Student: The target is a cupin-superfamily mannose-6-phosphate isomerase, or possibly one domain of it: MVYQINIEKETLNNNYFRKVLNTTNTQQLVVMSIKPGENIPSEIHPKIDQFIRVEKGNIIAKINGIETNKLSDGDAIMIPANTQHEIINPSTTEHCKLYTIYSPPNHPPNRVDIEKPKEDEHEDEKYEKKYLKYKNKYLLLKKSEQ

The starting antibody Fv, numbered sequentially along each chain, is: VH: QVQLVQSGAEVKKPGESVKVSCKASGYTSLNYTMHWVRQAPGQGLEWMGWIFPKEDVTQYNEKFKGRVTITADKSTSTAYMELSSLRSEDTAVYYCARQGRNGYYWGQGTTVTVSS VL: DIQMTQSPSSLSASVGDRVTITCKASQNIIKLFAWYQQKPGKAPKLLISSASKLQSGVPSRFSGSGSGTDFTLTISSLQPEDFATYFCQQLQVNKFTFGQGTKVEIK

Predicted complex (target, then binder):
């Protein structure tokens, strides 16, 4: 079935951590809102390409353990299958509003996470919170870099 | 601080296999990859492959695909690299390297000598 | 595959000298690039990530620059502990290739 929307408005108006908008056999469109200092924990999709476009705010993508340039309004990144990635909102004050396309689909159809899932906050999240705490401390001391 | 301790040096004959272990200690996360890199005597560094233990996903350098197997035991925070059908040119120091905050922590290296 | 070619393969320098090492990638890369220092019998040590981001505990005399295919490691004033072999690495495309190394020796 053809699906037609204003993706800019859907992305900007979304306040959920994750909301699947539409799923076909070969593509899945998802909008996300990432709170200040929040992240999407590191993951690898063995057979899924992921496109990410920032509508408002900033992210830093860590690709294969290395930070990329900051992505802001209108910037995009395409992450090939089998590539480790973590998505970080470096802002202390602003949400990041983005949409992403998985090819093929990654999540169940109709998935909505109002808040970041606790499952993503297990032992990995505990380590990441500690890392972000120390990173934030260094940024305050160093003013722009770790 | 993550520390990586590798198993001891090994002497092997051509045609045998070797399995090198790499134990991570300290505050560790399964959200980071573990890599294997080798360095033949007087030579540069050669990437062999990686494992993402959280999801048990691997990627290998095609040069070694079919001879190398990388595994992990999440309960012991230990990764393994097994290289089969050894040849004299496989004589090298084998390193594990785990992703950290903005780079990699390296093990001390394991010398594997392949001689008749 | 992305080939990484370092230049020079070796150099001789004195304490206090400015040293420049270059690394050329066979394709454009987007700062998924690192510099390592290796001393004999030791594992490589990460100096610089993301082409120019100095790692914690690495002296400020080390700096990295470059984009696209051309990357540079600079040591502004060489110290006795800096005599080592230096490697670059790309982390953009799997088969994370290293440069062949540059040995920095005492003159």
């Amino acid at each position: 079935m053809v699906y037609q929307i204003n993706i800019e408005k859907e992305t900007l108006n979304n306040n959920y951590f994750r909301k699947v908008l539409n799923t076909t056999n070969t593509q899945q469109l998802v909008v996300m809102s990432i709170k200040p200092g929040e992240n999407i924990p590191s993951e690898i999709h063995p057979k899924i390409d992921q496109f990410i476009r920032v509508e408002k705010g900033n992210i830093i993508a860590k690709i294969n353990g290395i930070e990329t340039n900051k992505l802001s309004d209108g910037d995009a990144i395409m992450i090939p299958a089998n590539t480790q990635h973590e998505i970080i909102n470096p802002s202390t004050t602003e949400h990041c509003k983005l949409y992403t396309i998985y090819s093929p689909p990654n999540h169940p159809p109709n998935r909505v996470d109002i808040e970041k899932p606790k499952e993503d906050e297990h032992e990995d999240e505990k380590y990441e919170k500690k890392y972000l705490k120390y990173k934030n401390k260094y940024l305050l001391l160093k003013k722009s870099e770790q | 601080q993550v520390q990586l301790v590798q198993s001891g040096a090994e002497v092997k004959k051509p045609g045998e296999s070797v399995k090198v272990s790499c134990k991570a200690s300290g505050y560790t996360s399964l959200n980071y990859t573990m890599h294997w890199v080798r360095q033949a005597p007087g030579q540069g560094l050669e990437w062999m492959g990686w494992i993402f233990p959280k999801e048990d996903v691997t990627q290998y350098n095609e040069k070694f695909k079919g001879r190398v197997t990388i595994t992990a035991d999440k309960s012991t925070s230990t990764a393994y690299m097994e290289l089969s059908s050894l040849r004299s040119e496989d004589t090298a120091v084998y390193y594990c390297a785990r992703q950290g905050r903005n780079g990699y922590y390296w093990g001390q290296g394991t010398t594997v000598t392949v001689s008749s | 595959d992305i080939q990484m070619t370092q230049s020079p393969s070796s150099l001789s320098a004195s304490v206090g000298d400015r040293v420049t090492i270059t690394c050329k990638a066979s394709q454009n890369i987007i700062k998924l690039f690192a510099w390592y220092q290796q001393k004999p019998g030791k594992a490589p040590k990460l100096l610089i990530s993301s082409a120019s981001k100095l790692q914690s505990g690495v002296p400020s005399r080390f700096s990295g620059s470059g984009s696209g295919t051309d990357f540079t490691l600079t040591i502004s004033s060489l110290q006795p502990e800096d005599f080592a072999t230096y490697f670059c690495q790309q982390l953009q495309v799997n088969k994370f290739t290293f440069g062949q190394g540059t040995k920095v020796e005492i003159k």

How does it sit?

Tutor: Mostly on loops. Heavy CDR-H2 covers target S42–P46, while CDR-H3 and the light chain surround target K62–E67. Heavy Q59 and Q99 hydrogen-bond to target N82 and Q84, respectively. Every structure and outcome here is computed, not measured.

Student: Heavy Y27, in CDR-H1, grazes target Y127. Might Y27R be expected to bind more poorly?

Tutor: No; binding should be similar. Arginine packs against target D124 and forms a salt bridge with E128, perhaps too exposed to pay. The template stays.

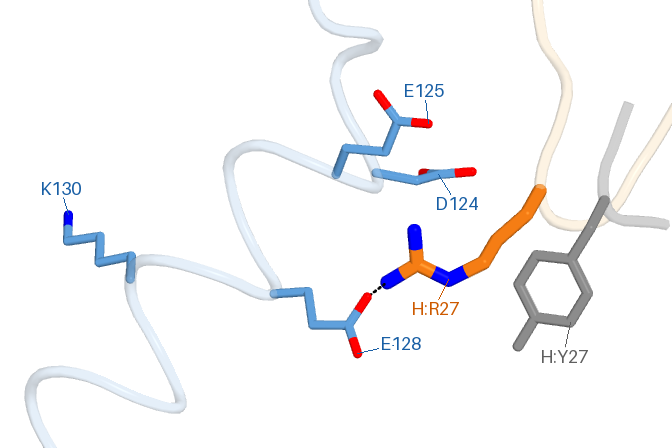
Heavy Y27R near target D124, E125, E128 and K130, with the old side chain gray, the new orange and the target blue. Here and below, any dashes link polar atoms that lie close in one sampled model; the description keeps to bonds found in a majority of the models.

Student: Heavy Y104 hydrogen-bonds to target N64's backbone, and light L32 rests on target I63 and I66. Say what heavy Y104K with light L32N does to the interaction.

Tutor: It is predicted to loosen greatly, and no reliable pose emerges. Losing both an aromatic ring and a hydrophobic contact may undermine the grip, though either mutation could be responsible.

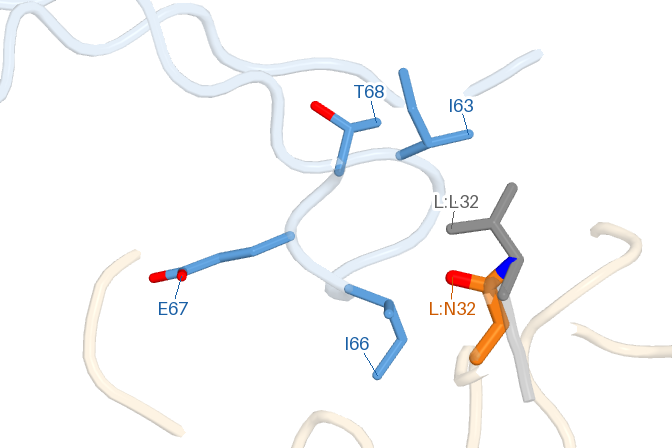
Light L32N with target I63, I66, E67 and T68.

Student: Predict the direction in which heavy Y104S alone, at that N64 contact, shifts affinity.

Tutor: Downward; affinity likely drops. Serine seems too short to reach the target, and the hydrogen bonds from heavy Q59 and Q99 to target N82 and Q84 also disappear.

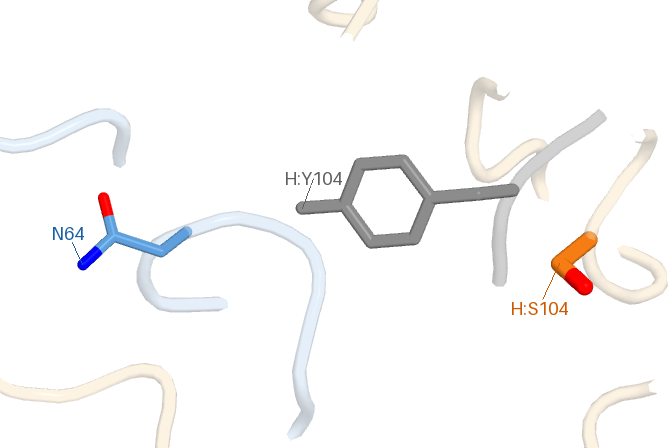
Heavy Y104S with target N64.

Student: Light K31, in CDR-L1, brushes target I66 and N69. Might K31N be expected to bind more poorly?

Tutor: No; it should bind better. Asparagine packs against target T68 and hydrogen-bonds to N69 and the E67 backbone. A short amide apparently fits this loop better than a long, flexible lysine. This becomes the template.

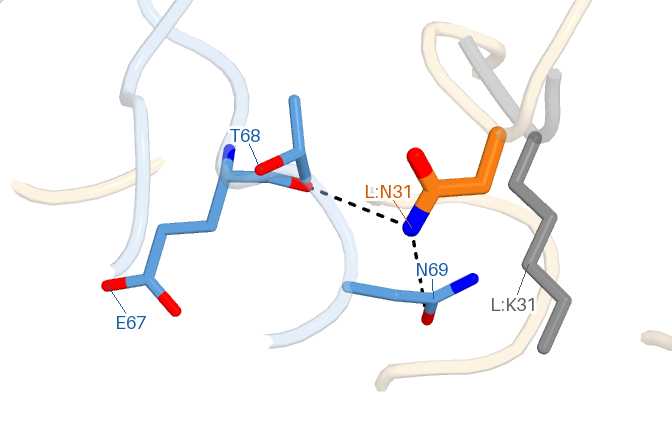
Light K31N with target E67, T68 and N69.

Student: Heavy Q99, in CDR-H3, lies against target G65 and hydrogen-bonds to Q84. Say what Q99K does.

Tutor: It loosens the modelled interaction sharply. Lysine keeps G65 but loses Q84, which heavy T33 picks up, and heavy N102 releases target E67. A positive charge probably sits badly where a neutral amide could both donate and accept hydrogen bonds.

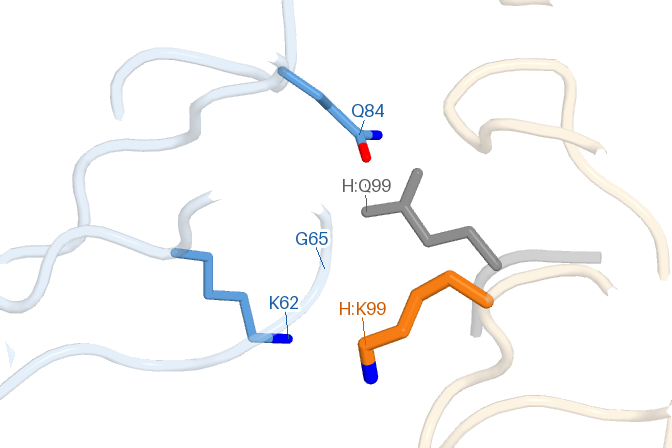
Heavy Q99K with target K62, G65 and Q84.

Student: Heavy Y27 now skims target E123 and D124; heavy R98 has no lasting contact. Predict how Y27V with R98M shifts affinity.

Tutor: It likely drops. Neither new residue engages the target, and heavy Q99 loses target G65 and Q84 despite gains elsewhere. The old residues may support the loops from within, but their roles aren't separated.

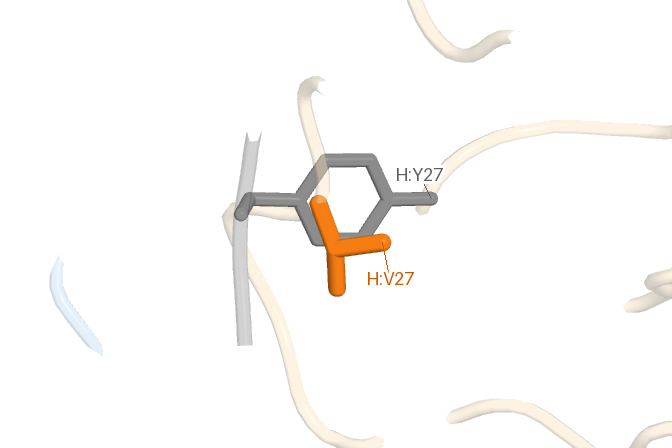
Heavy Y27V, with the old binder laid onto the new pose and no target residue close enough to draw.

Student: Heavy V57, in CDR-H2, touches target P46; light Q92 just reaches target N64. Might heavy V57Y with light Q92A bind more poorly?

Tutor: No; better binding is expected. Tyrosine spreads across target I44, P46 and N82 and hydrogen-bonds to N82, while alanine makes only faint contact. The broader ring is a plausible cause, though not isolated. Both mutations join the template.

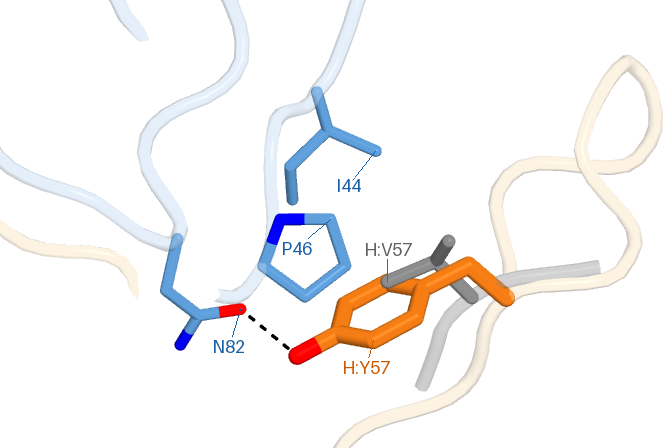
Heavy V57Y with target I44, P46 and N82.

Student: Heavy S29 lightly touches target H122. Say what S29F does.

Tutor: It greatly loosens the predicted interaction. Phenylalanine finds no stable partner, and contacts with target S42, N82 and Q84 are lost elsewhere. Its bulk may distort CDR-H1.

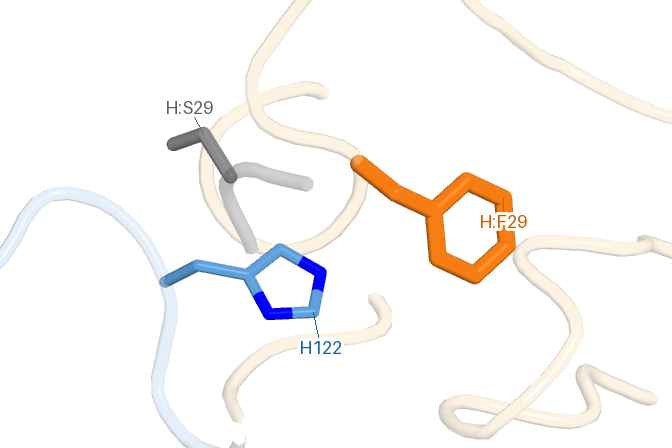
Heavy S29F near target H122, with the old binder laid onto the new pose.

Student: Heavy N102 packs against target E67 and hydrogen-bonds to its backbone; light N31 rests on target T68. Predict how heavy N102F with light N31Q shifts affinity.

Tutor: Downward, most likely. Both replacements only graze the target, and heavy G103 loses its backbone bond to target G65. Phenylalanine lacks a polar group and glutamine may be too long; either could explain it.

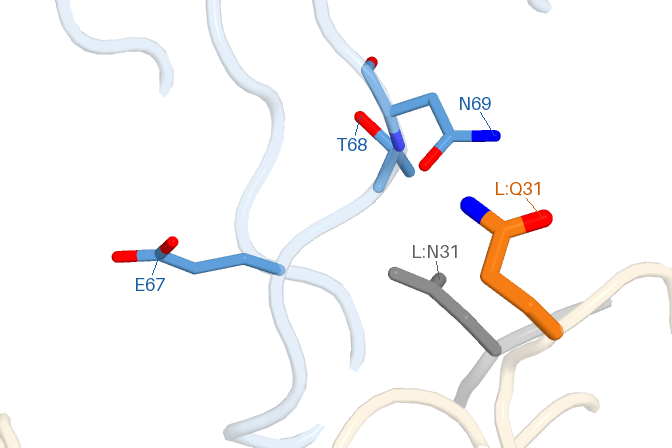
Light N31Q with target E67, T68 and N69.

Student: Heavy G26 is at the fringe of target D124, and light V93 at that of N64. Might heavy G26D with light V93I bind more poorly?

Tutor: No; similar binding is expected, so the template stays. Aspartate makes no lasting contact and isoleucine remains marginal. Heavy Y57 loses its bond to target N82, which seems dispensable.

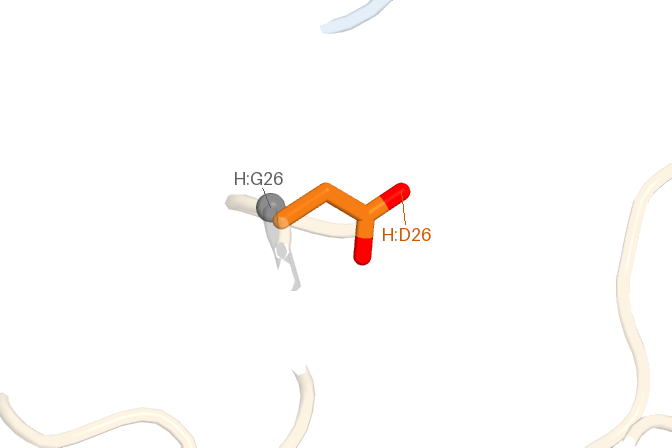
Heavy G26D, with the old binder laid onto the new pose and no target residue near enough to show.

Student: Light L32 sits on target I63 and I66. Say what L32F does.

Tutor: The interaction is predicted to loosen severely. Phenylalanine keeps both contacts and adds target T68, but heavy N102 loses E67 and heavy K54 loses S42. The larger ring may push the partners out of register.

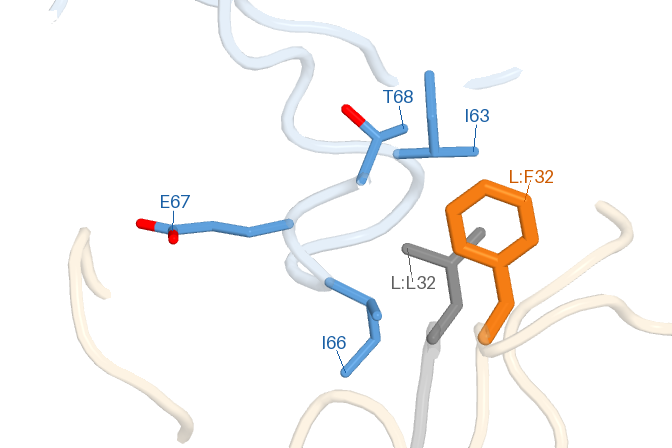
Light L32F with target I63, I66, E67 and T68.

Student: Heavy N31, in CDR-H1, now only brushes target S42, Q84 and E119. Predict how N31R shifts affinity.

Tutor: Upward; affinity likely rises. Arginine lies along target P41 and S42, hydrogen-bonds to the S42 backbone and forms a salt bridge with E43, while its own backbone bonds to Q84. Its reach and charge seem to suit this acidic area, outweighing losses nearby. It enters the template.

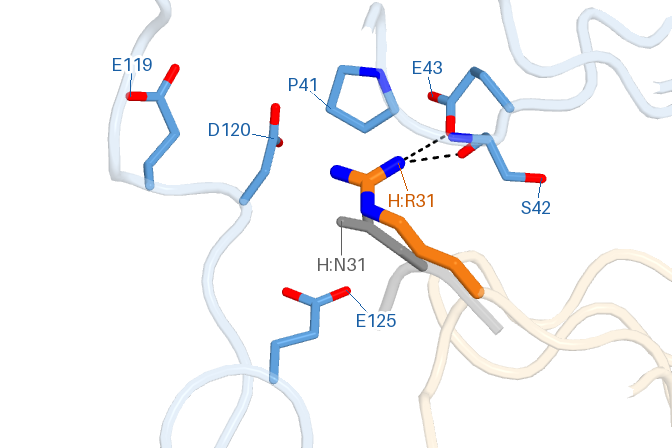
Heavy N31R with target P41, S42, E43, E119, D120 and E125.

Student: Heavy S29 skims target H122 and D124. Might S29T bind more poorly?

Tutor: No; binding should be similar, and the template stays. Threonine grazes target E123, and heavy R31 loses its salt bridge without evident cost. Unlike phenylalanine, threonine is presumably small enough to fit.

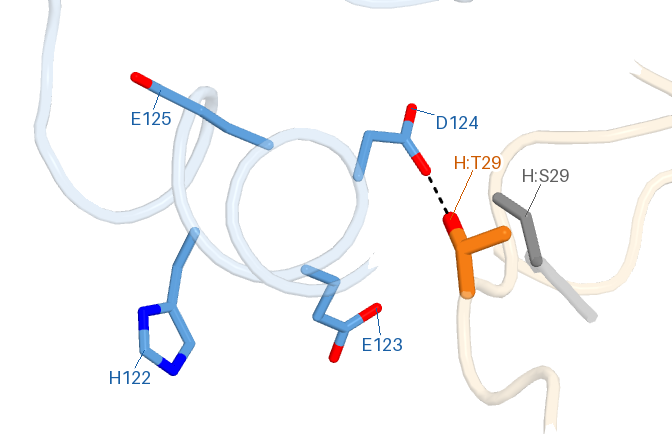
Heavy S29T with target H122, E123, D124 and E125.

Student: Heavy Y32 has a faint contact with target Q84. Say what Y32F does.

Tutor: Nothing notable; the modelled interaction holds, as does the template. The faint contact remains, so the hydroxyl seems unnecessary. Heavy R31's salt bridge again vanishes, suggesting it isn't that arginine's whole value.

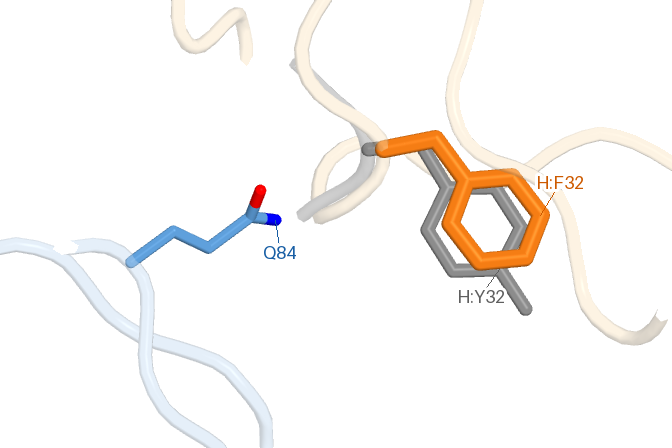
Heavy Y32F with target Q84.

Student: Heavy L30 packs against target H122, and heavy R31 engages P41–E43 and Q84. Predict how L30R with R31Q shifts affinity.

Tutor: Neither direction; affinity is likely unchanged. Glutamine keeps only slight contacts, but heavy R30 forms a salt bridge and a backbone hydrogen bond with target D124. One arginine may compensate for the other. The template stays.

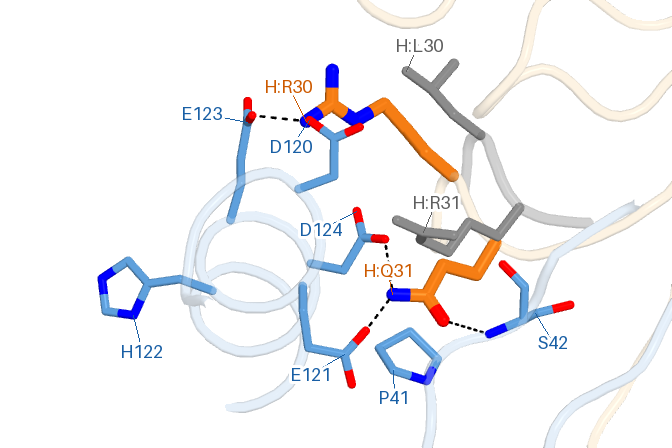
Heavy R31Q and L30R with target P41, S42 and D120–D124.

Student: Heavy Y57 covers target I44 and P46; light N31 touches target T68 and bonds to N69. Might heavy Y57V with light N31K bind more poorly?

Tutor: Yes, poorer binding is expected. Valine retains only P46, lysine merely brushes the loop, and heavy R31 loses its bonds to target E43 and Q84. This fits the earlier gains at these positions without apportioning the loss.

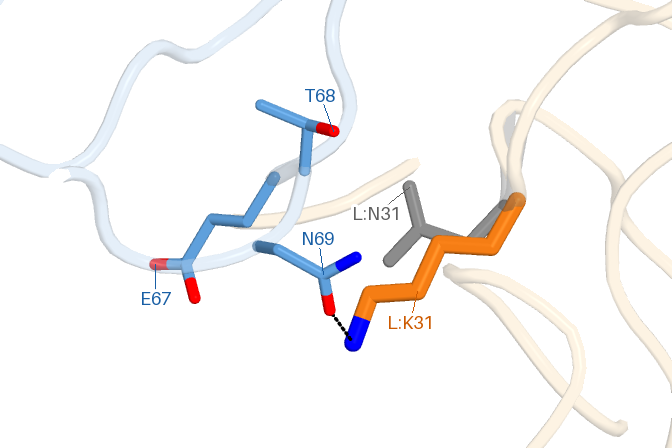
Light N31K with target E67, T68 and N69.

Student: Heavy R31 holds target P41–E43 and Q84, and light S50, in CDR-L2, hydrogen-bonds to target E67's backbone. Say what heavy R31N with light S50L does.

Tutor: It loosens the predicted interaction drastically, leaving no dependable pose. R31N alone would restore an earlier template that docked, so suspicion falls on S50L, which replaces a small hydroxyl with nonpolar bulk.

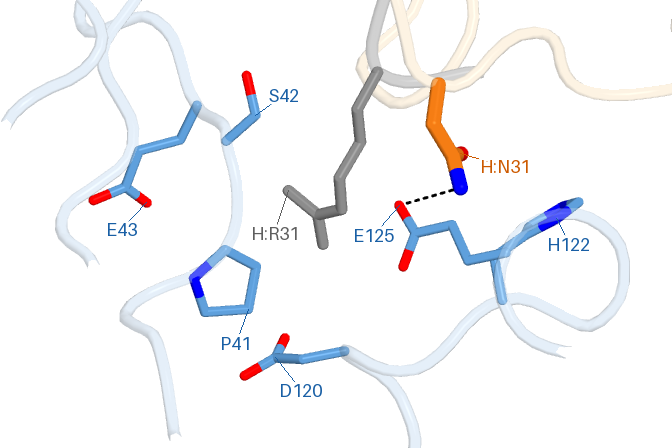
Heavy R31N with target P41, S42, E43, D120, H122 and E125.

Student: Which design comes out best?

Tutor: The one carrying heavy N31R and V57Y with light K31N and Q92A. It is predicted to bind far better than the start, with a confidently modelled interface.

Its sequence is: VH: QVQLVQSGAEVKKPGESVKVSCKASGYTSLRYTMHWVRQAPGQGLEWMGWIFPKEDYTQYNEKFKGRVTITADKSTSTAYMELSSLRSEDTAVYYCARQGRNGYYWGQGTTVTVSS VL: DIQMTQSPSSLSASVGDRVTITCKASQNIINLFAWYQQKPGKAPKLLISSASKLQSGVPSRFSGSGSGTDFTLTISSLQPEDFATYFCQQLAVNKFTFGQGTKVEIK

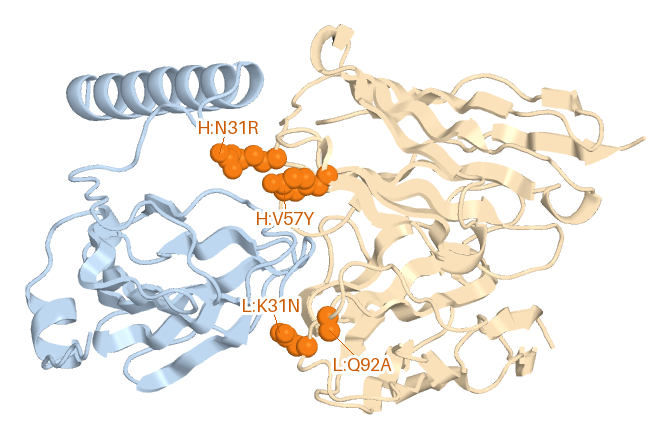
The final complex, with the target pale blue, the binder pale orange and side chains that differ from the start as orange spheres.

Student: So what does this target want from a binder?

Tutor: The predictions favor a close, largely polar fit around target K62–N69. That means tyrosine at heavy 104, glutamine at heavy 99 bridging to target Q84, and small hydrogen-bonding residues at light 31 and probably light 50 and heavy 102. Target I63 and I66 seem best served by leucine at light 32.

They also favor aromatic cover on target I44 and P46, from heavy W50, F52 and Y57, and an arginine at heavy 31, or perhaps 30, facing the nearby acidic residues.

Avoid bulky rings at heavy 29 and light 32, lysine at heavy 99, and shrinking heavy 104. Extra contacts alone, even a salt bridge at the rim, need not improve predicted binding.